Mutating a minibinder against FlgC

The target is the flagellar basal-body rod protein FlgC from Alphaproteobacteria.

Target sequence: MSGPIPDVTTIIGSGLLAERERMGLIASNIANADSVTVPGAQPYRAREPVFAAEPALNGSAADRVVVAGVVESAAPPKMTYDPGNPRADARGYVQGSNVDPAQQMTDLISATQNYAADIAVLDQSNKLDQAMLRSFIA

Starting binder sequence: SKPEENFKKAREFLIKKSKEIQELREKLIEVLEEDLEEKGEISDEDIDLAKELIKRVDKSFEKFQEILQE

Computed backbone of the complex, before any changes:
Amino acid sequence: MSGPIPDVTTIIGSGLLAERERMGLIASNIANADSVTVPGAQPYRAREPVFAAEPALNGSAADRVVVAGVVESAAPPKMTYDPGNPRADARGYVQGSNVDPAQQMTDLISATQNYAADIAVLDQSNKLDQAMLRSFIA
Amino acid sequence: SKPEENFKKAREFLIKKSKEIQELREKLIEVLEEDLEEKGEISDEDIDLAKELIKRVDKSFEKFQEILQE
């Protein structure tokens, strides 16, 4: 049938890596969600992956998914009126990040589902191989 | 061969760890849905579960790579 067994595992491995990298960005966004911008500095902006399909190295039919880049969210940062705060600007506003924590949780749930779905493909492939072996046993 | 044994071990490890990861994911969904519905915002429990979930995925993938290279 196909050549080396590693083709399926190698293809799935790239998808697992991509979701791990996405989760790394989510972790950074969560860690910085409550950051306060020092006056004159840039706010923390949420980082989002850019996914791309990369052709398989051995010429197999399946493409690999990779994180091709990282972009920053264009959403405006949170502004809170707190004129007594030492980090407040001249208008009395404190600038936070533009991270939406609920959105990050939703993205994490999705990334984890995709990670698990790739592993389920490996599990199904293993079960199919075992069923074929049983059908050949006399 | 050694590479084929490593792929088999790595697959079995990932399948086993996927169950643990899915259990944490289901718990996060449950806690998050309650928090958003009741309070309209996430809680410290949501953040702690998210951190644990990310850590488990990260360690699972690191071990997967180690097994492939044994």

Every structure and binding effect described here is computed, and none has been measured.

1. With I15E/R25L, the binder is predicted to hold the target far less firmly than the starting design, which remains the running best. In that design, binder Ile15 rests against target Asp123, while binder Arg25 hydrogen-bonds to the target's Gln113 and the backbone of Ile109. Glutamate could repel Asp123, and leucine cannot make those bonds. No reliable pose emerges, and the two effects cannot be separated here.

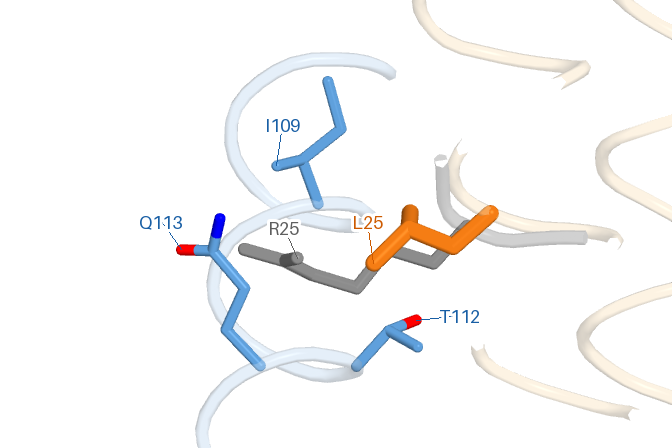
R25L near target Ile109, Thr112 and Gln113, with the old side chain in gray, the new one in orange and target residues in blue. Dashes in these pictures mark polar contacts in a single prediction; a bond that most other predictions lack is treated as absent in the text.

2. Following I47P/F64L, the target is expected to be bound far worse than by the running best. Binder Ile47 only grazes target Ile30 and Met105, but it sits in the second helix, which proline could disrupt. Binder Phe64 lies against target Thr9 and Gly13, where leucine offers less surface. Either change might explain why the candidate has no convincing placement.

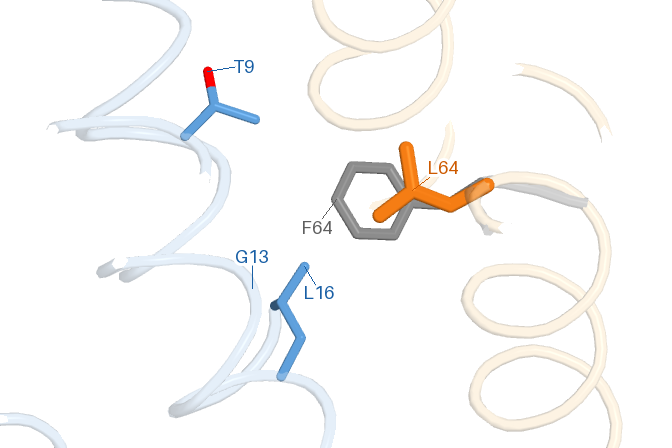
F64L laid onto the earlier design's pose, beside target Thr9, Gly13 and Leu16.

3. Predicted binding after R25Y is far worse than that of the running best. Besides making hydrogen bonds, binder Arg25 leans on target Thr112 and Gln113. Tyrosine has a hydroxyl to offer, but its rigid ring probably cannot reproduce arginine's flexible reach and spread of donors. The binding pose becomes uncertain.

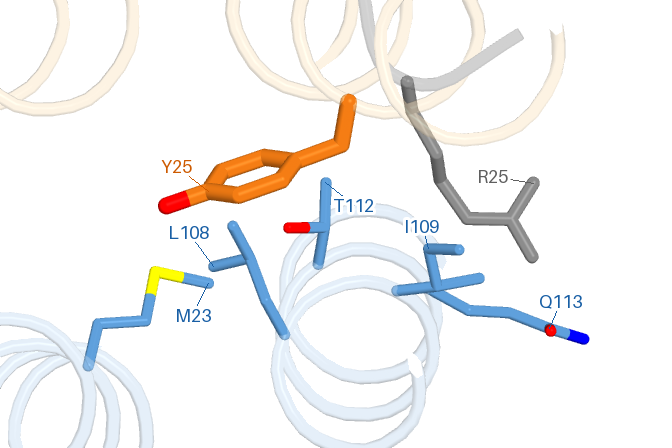
R25Y laid onto the earlier design's pose, among target residues including Ile109, Thr112 and Gln113.

4. The binder bearing L28N/D46W is predicted to stick far worse than the running best. Binder Leu28 makes a hydrophobic contact with target Ile109, a poor partner for polar asparagine. Binder Asp46 just brushes target Met105, and tryptophan may be too bulky there. Without a dependable pose or either mutation tested alone, the cause stays open.

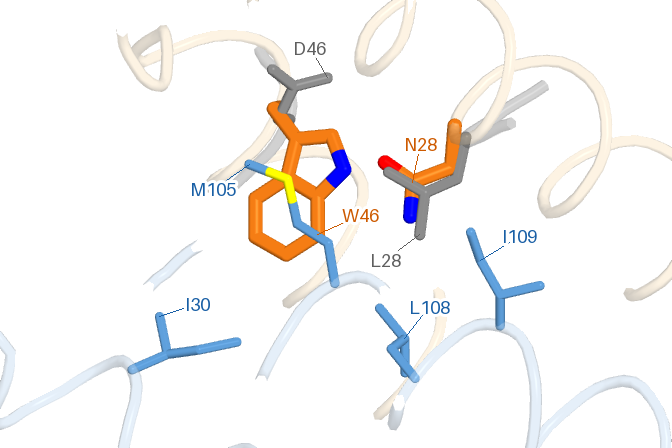
L28N/D46W with target Ile30, Met105, Leu108 and Ile109.

5. With Q65E, the modelled complex seems about as tightly bound as the running best. Binder residue 65 hardly reaches target Arg20 in either form, so the added negative charge gains no salt bridge. Elsewhere, binder Leu14 and Leu28 lose their contacts with target Ile119 and Ile109, at no evident net cost. The mutation is not kept.

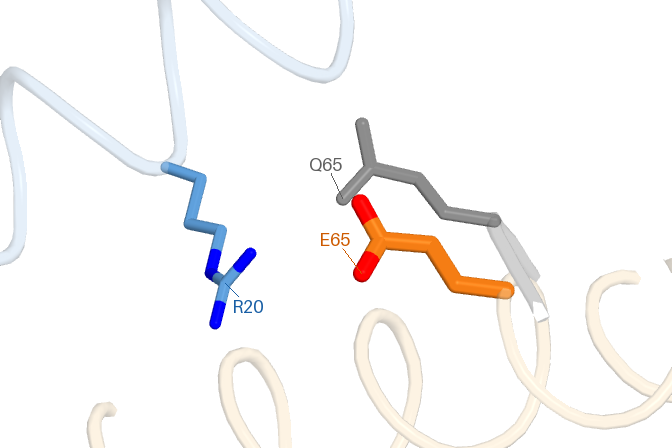
Q65E beside target Arg20.

6. The L14F candidate likely binds more loosely than the running best, according to the prediction. Phenylalanine touches target Ile119 just as binder Leu14 does, but binder Phe7 loses its contact with target Thr9. The larger ring may fit less comfortably and disturb packing along the first helix.

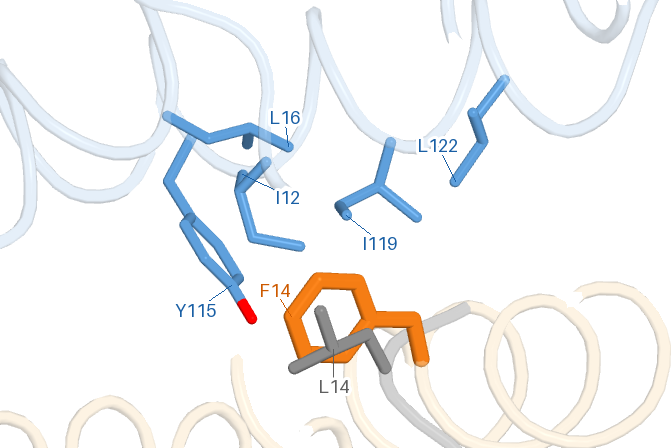
L14F among target residues including Leu16, Tyr115, Ile119 and Leu122.

7. With R25L alone, the binder is predicted to hold the target far less firmly, and no trustworthy pose is found. This isolates one half of the first candidate: replacing binder Arg25 is enough for a large loss, even with Ile15 intact. The likely reason is that leucine cannot hydrogen-bond to target Gln113 or the Ile109 backbone.

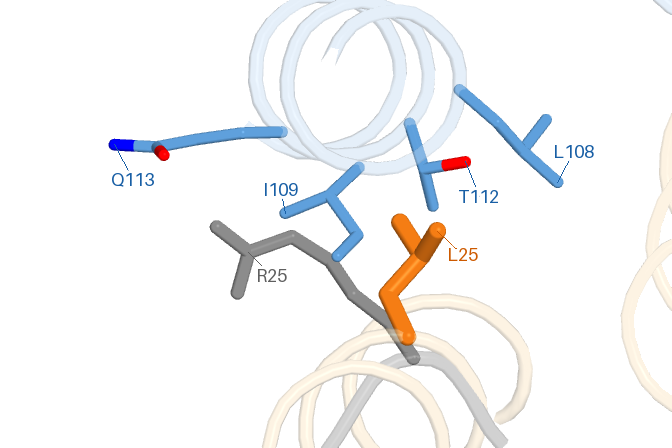
R25L laid onto the earlier design's pose, beside target Leu108, Ile109, Thr112 and Gln113.

8. Following D58E, the target is expected to be bound far worse than by the running best. Binder Asp58 forms a salt bridge with target Arg20. Glutamate keeps the charge and adds only a methylene group, yet the candidate has no credible pose. The pairing may depend on aspartate's shorter reach, though that is an inference.

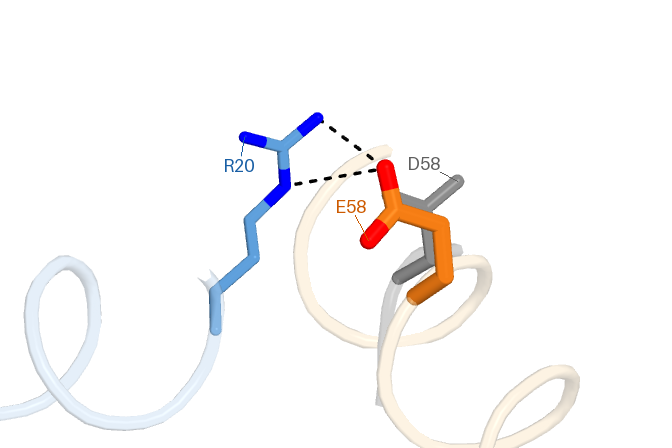
D58E beside target Arg20.

9. Predicted binding after L32F is better than that of the running best. Binder Leu32, late in the first helix, touches target Met105. Phenylalanine keeps that contact and extends to target Ala102 and Ile109, suggesting that the broader ring covers a hydrophobic patch that leucine leaves partly open. L32F is carried forward in the new running best.

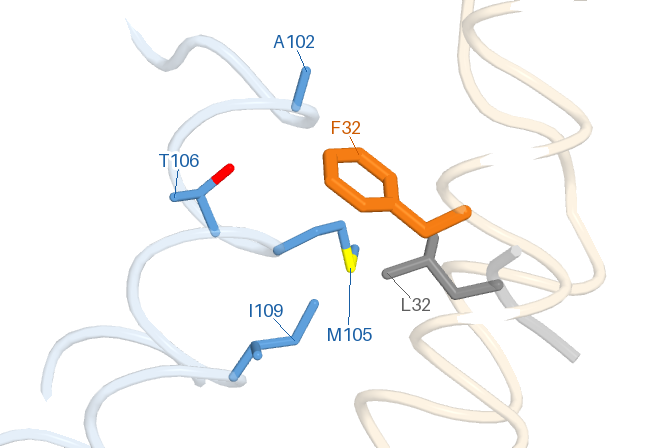
L32F with target Ala102, Met105, Thr106 and Ile109.

10. The binder bearing R25I is predicted to stick far worse than the running best. Binder Arg25 now hydrogen-bonds to target Thr112 as well as Gln113 and the Ile109 backbone. Isoleucine retains only packing against Thr112, and the binder shifts on the target. Together with leucine and tyrosine, this suggests that arginine's long, polar side chain helps fix the pose.

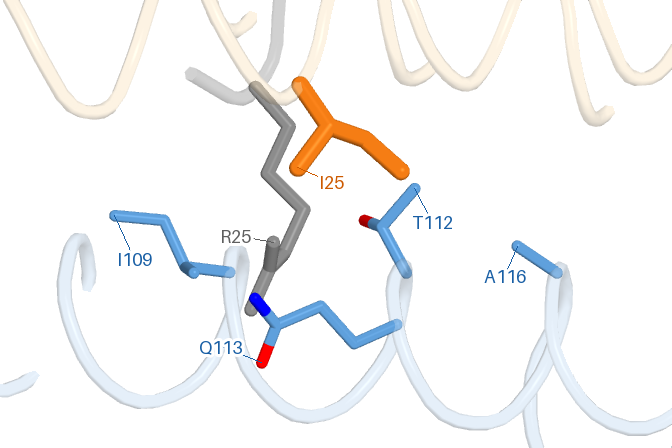
R25I with target Ile109, Thr112, Gln113 and Ala116.

11. With L14K, the modelled complex seems more loosely bound. Binder residue 14 trades packing on target Ile119 for a salt bridge with Asp123. The binder's Ser60 and Phe64 gain contacts, but its Arg11, Ser18 and Gln22 let go of target Leu122, Ile119 and Ala116. As with phenylalanine, replacing leucine seems to unsettle the first helix's fit, and the salt bridge does not compensate.

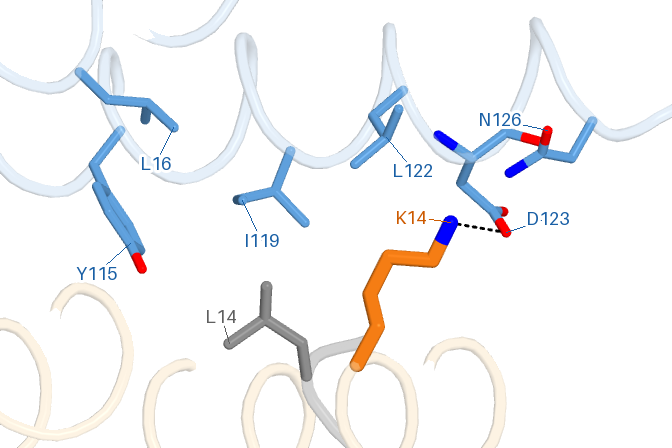
L14K among target residues including Ile119, Leu122 and Asp123.

12. For E4I/V57D, the prediction is a looser binder than the running best. Binder residue 4 goes from skimming target Leu128 to having no consistent contact. Binder Val57 sits against target Met23 and Tyr115, whereas aspartate meets Arg20 instead. The pose moves: binder Leu14 and Ile15 find new partners, while Arg25 loses its hydrogen bonds to target Ile109 and Gln113. Putting charge on a hydrophobic patch is the likelier cause, but V57D is not tested alone.

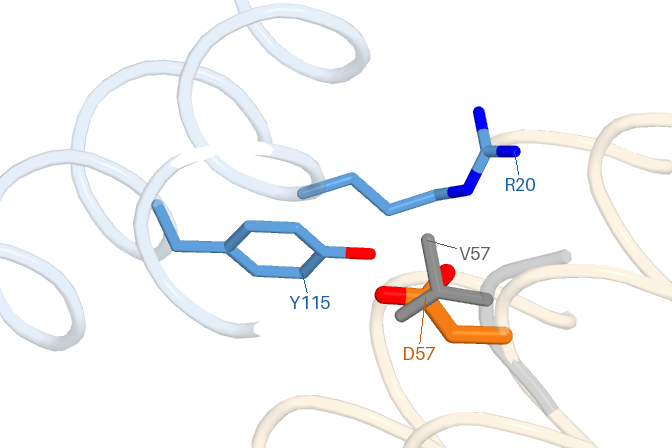
V57D with target Arg20 and Tyr115, the old binder laid onto the new pose.

13. With A50S/L53N, the binder is predicted to hold the target far less firmly, and its placement is unresolved. In the running best, binder Ala50 nestles against target Met105, and binder Leu53 against Leu108 and Thr112. Both mutations put polar groups on this largely nonpolar surface, where they may shed water without finding hydrogen-bond partners. Their separate contributions are unknown.

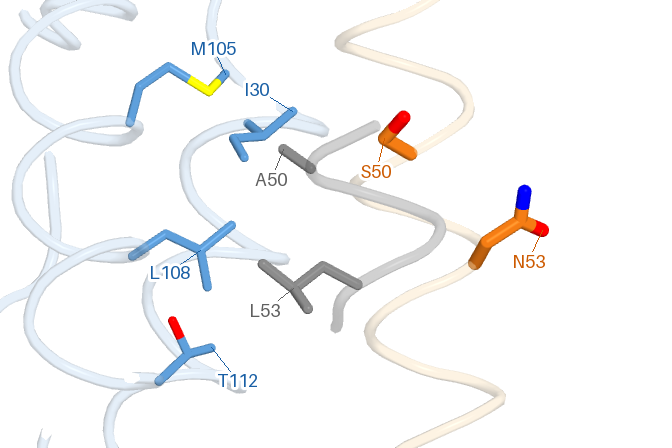
A50S/L53N laid onto the earlier design's pose, with target Ile30, Met105, Leu108 and Thr112.

14. Following L68R, the target is expected to be bound about as well as by the running best. Binder Leu68, near the chain's end, contacts target Leu133 and Phe136, while arginine makes no lasting contact. This peripheral packing apparently contributes little. The running best keeps its leucine.

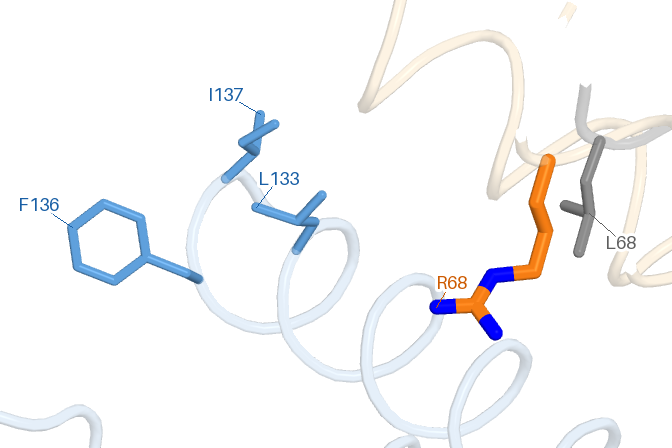
L68R near target Leu133, Phe136 and Ile137.

15. Predicted binding after K8E/F61H is better than that of the running best. Binder residue 8 has no persistent target contact before or after. Binder Phe61 lies against target Leu17 and Arg20, whereas histidine contacts Leu16 and Arg20 and hydrogen-bonds to Tyr115. Binder Phe7 also gains target Leu122, while binder Glu62 loses its salt bridge with Arg20. A ring that can both pack and hydrogen-bond is a plausible explanation, but an indirect effect of K8E cannot be excluded. Both mutations are carried forward.

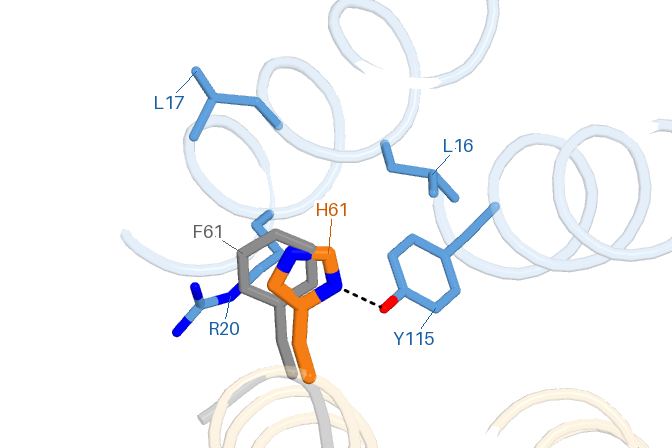
F61H with target Leu16, Leu17, Arg20 and Tyr115.

16. The binder bearing E62F is predicted to stick worse than the running best. Binder Glu62 now makes only glancing contact with target Arg20, and phenylalanine finds no stable partner. So small a change in contacts does not explain the loss, although an exposed hydrophobic ring may be a poor fit here.

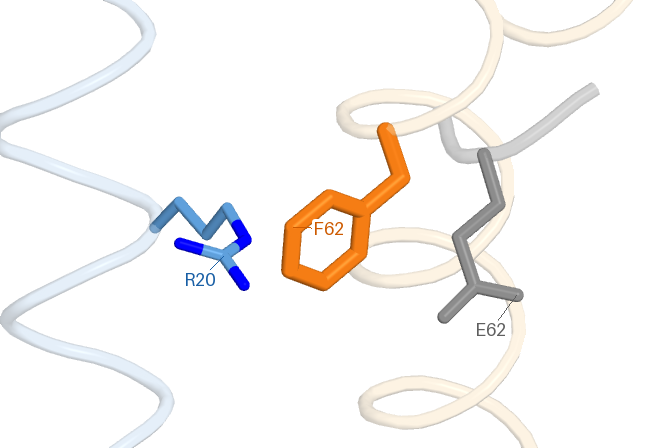
E62F near target Arg20.

17. With E62K, the modelled complex seems about as tightly bound as the running best. Lysine brings a positive charge close to target Arg20, which should be unfavorable, but binder Phe64 and Leu68 gain contacts with target Leu122 and Leu133 that may offset it. Position 62 apparently accepts either charge more readily than an aromatic ring. Glu62 stays.

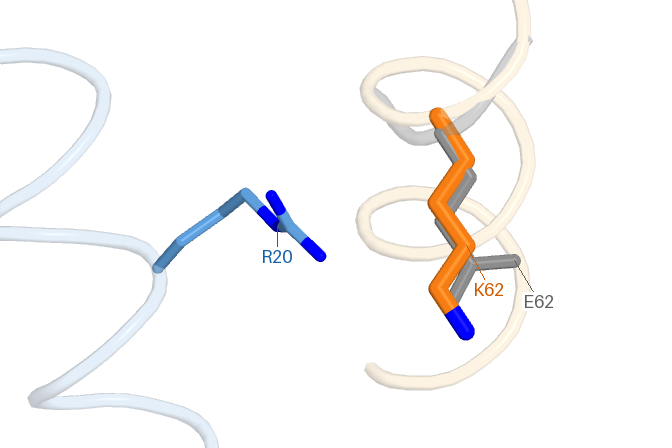
E62K near target Arg20.

18. The D46T candidate likely binds more tightly than the running best, according to the prediction. Binder Asp46 scarcely meets target Met105, whereas threonine packs against it, and binder Ile42 gives up its own Met105 contact. A small, uncharged side chain with a methyl group probably suits methionine better than a carboxylate does. D46T is kept.

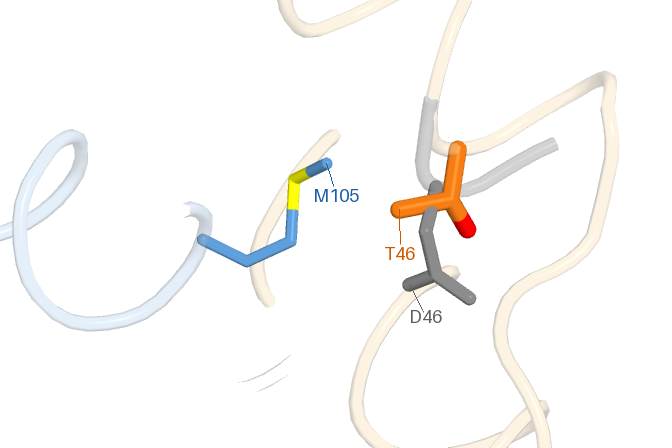
D46T beside target Met105.

The best design overall carries K8E/L32F/D46T/F61H. It is predicted to bind far better than the starting design, with a confidently modelled interface.

Final binder sequence: SKPEENFEKAREFLIKKSKEIQELREKLIEVFEEDLEEKGEISDETIDLAKELIKRVDKSHEKFQEILQE

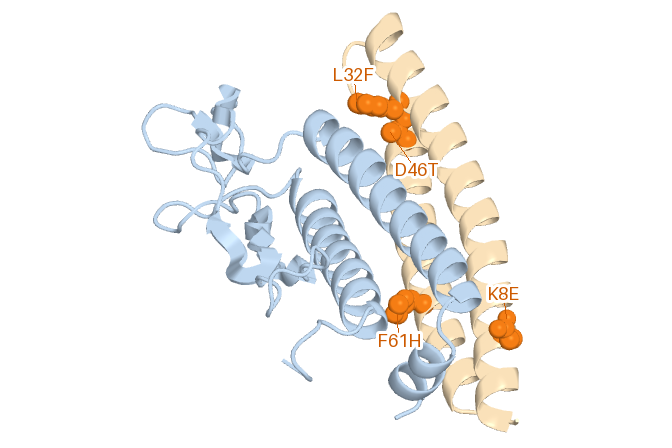
The final complex, with the target in pale blue, the binder in pale orange and side chains that differ from the start as orange spheres.

What does FlgC want from a binder? The predictions favor hydrophobic cover for the target helix bearing Ala102, Met105, Leu108 and Ile109. The binder supplies it through Leu28, Ile29, Ala50, Leu53 and Ile54, helped by an aromatic ring at 32 and a small, uncharged threonine at 46. Further along, the favored design keeps binder Leu14 against target Ile119 and binder Val57 against target Met23 and Tyr115.

The predictions also favor closely matched polar contacts: binder Arg25 for target Gln113 and the Ile109 backbone, and binder Asp58 for target Arg20. Histidine at binder position 61 adds a hydrogen bond to target Tyr115, though its benefit is seen only alongside K8E. Binder positions 65 and 68 tolerate the charged residues tried, and 62 tolerates a charge reversal.

The predictions argue against replacing binder Arg25, lengthening Asp58, putting phenylalanine or lysine at 14, or putting phenylalanine at 62. With less certainty, because these changes come in pairs, they also discourage polar or charged residues at binder positions 28, 50, 53 and 57, tryptophan at 46 and proline in the second helix.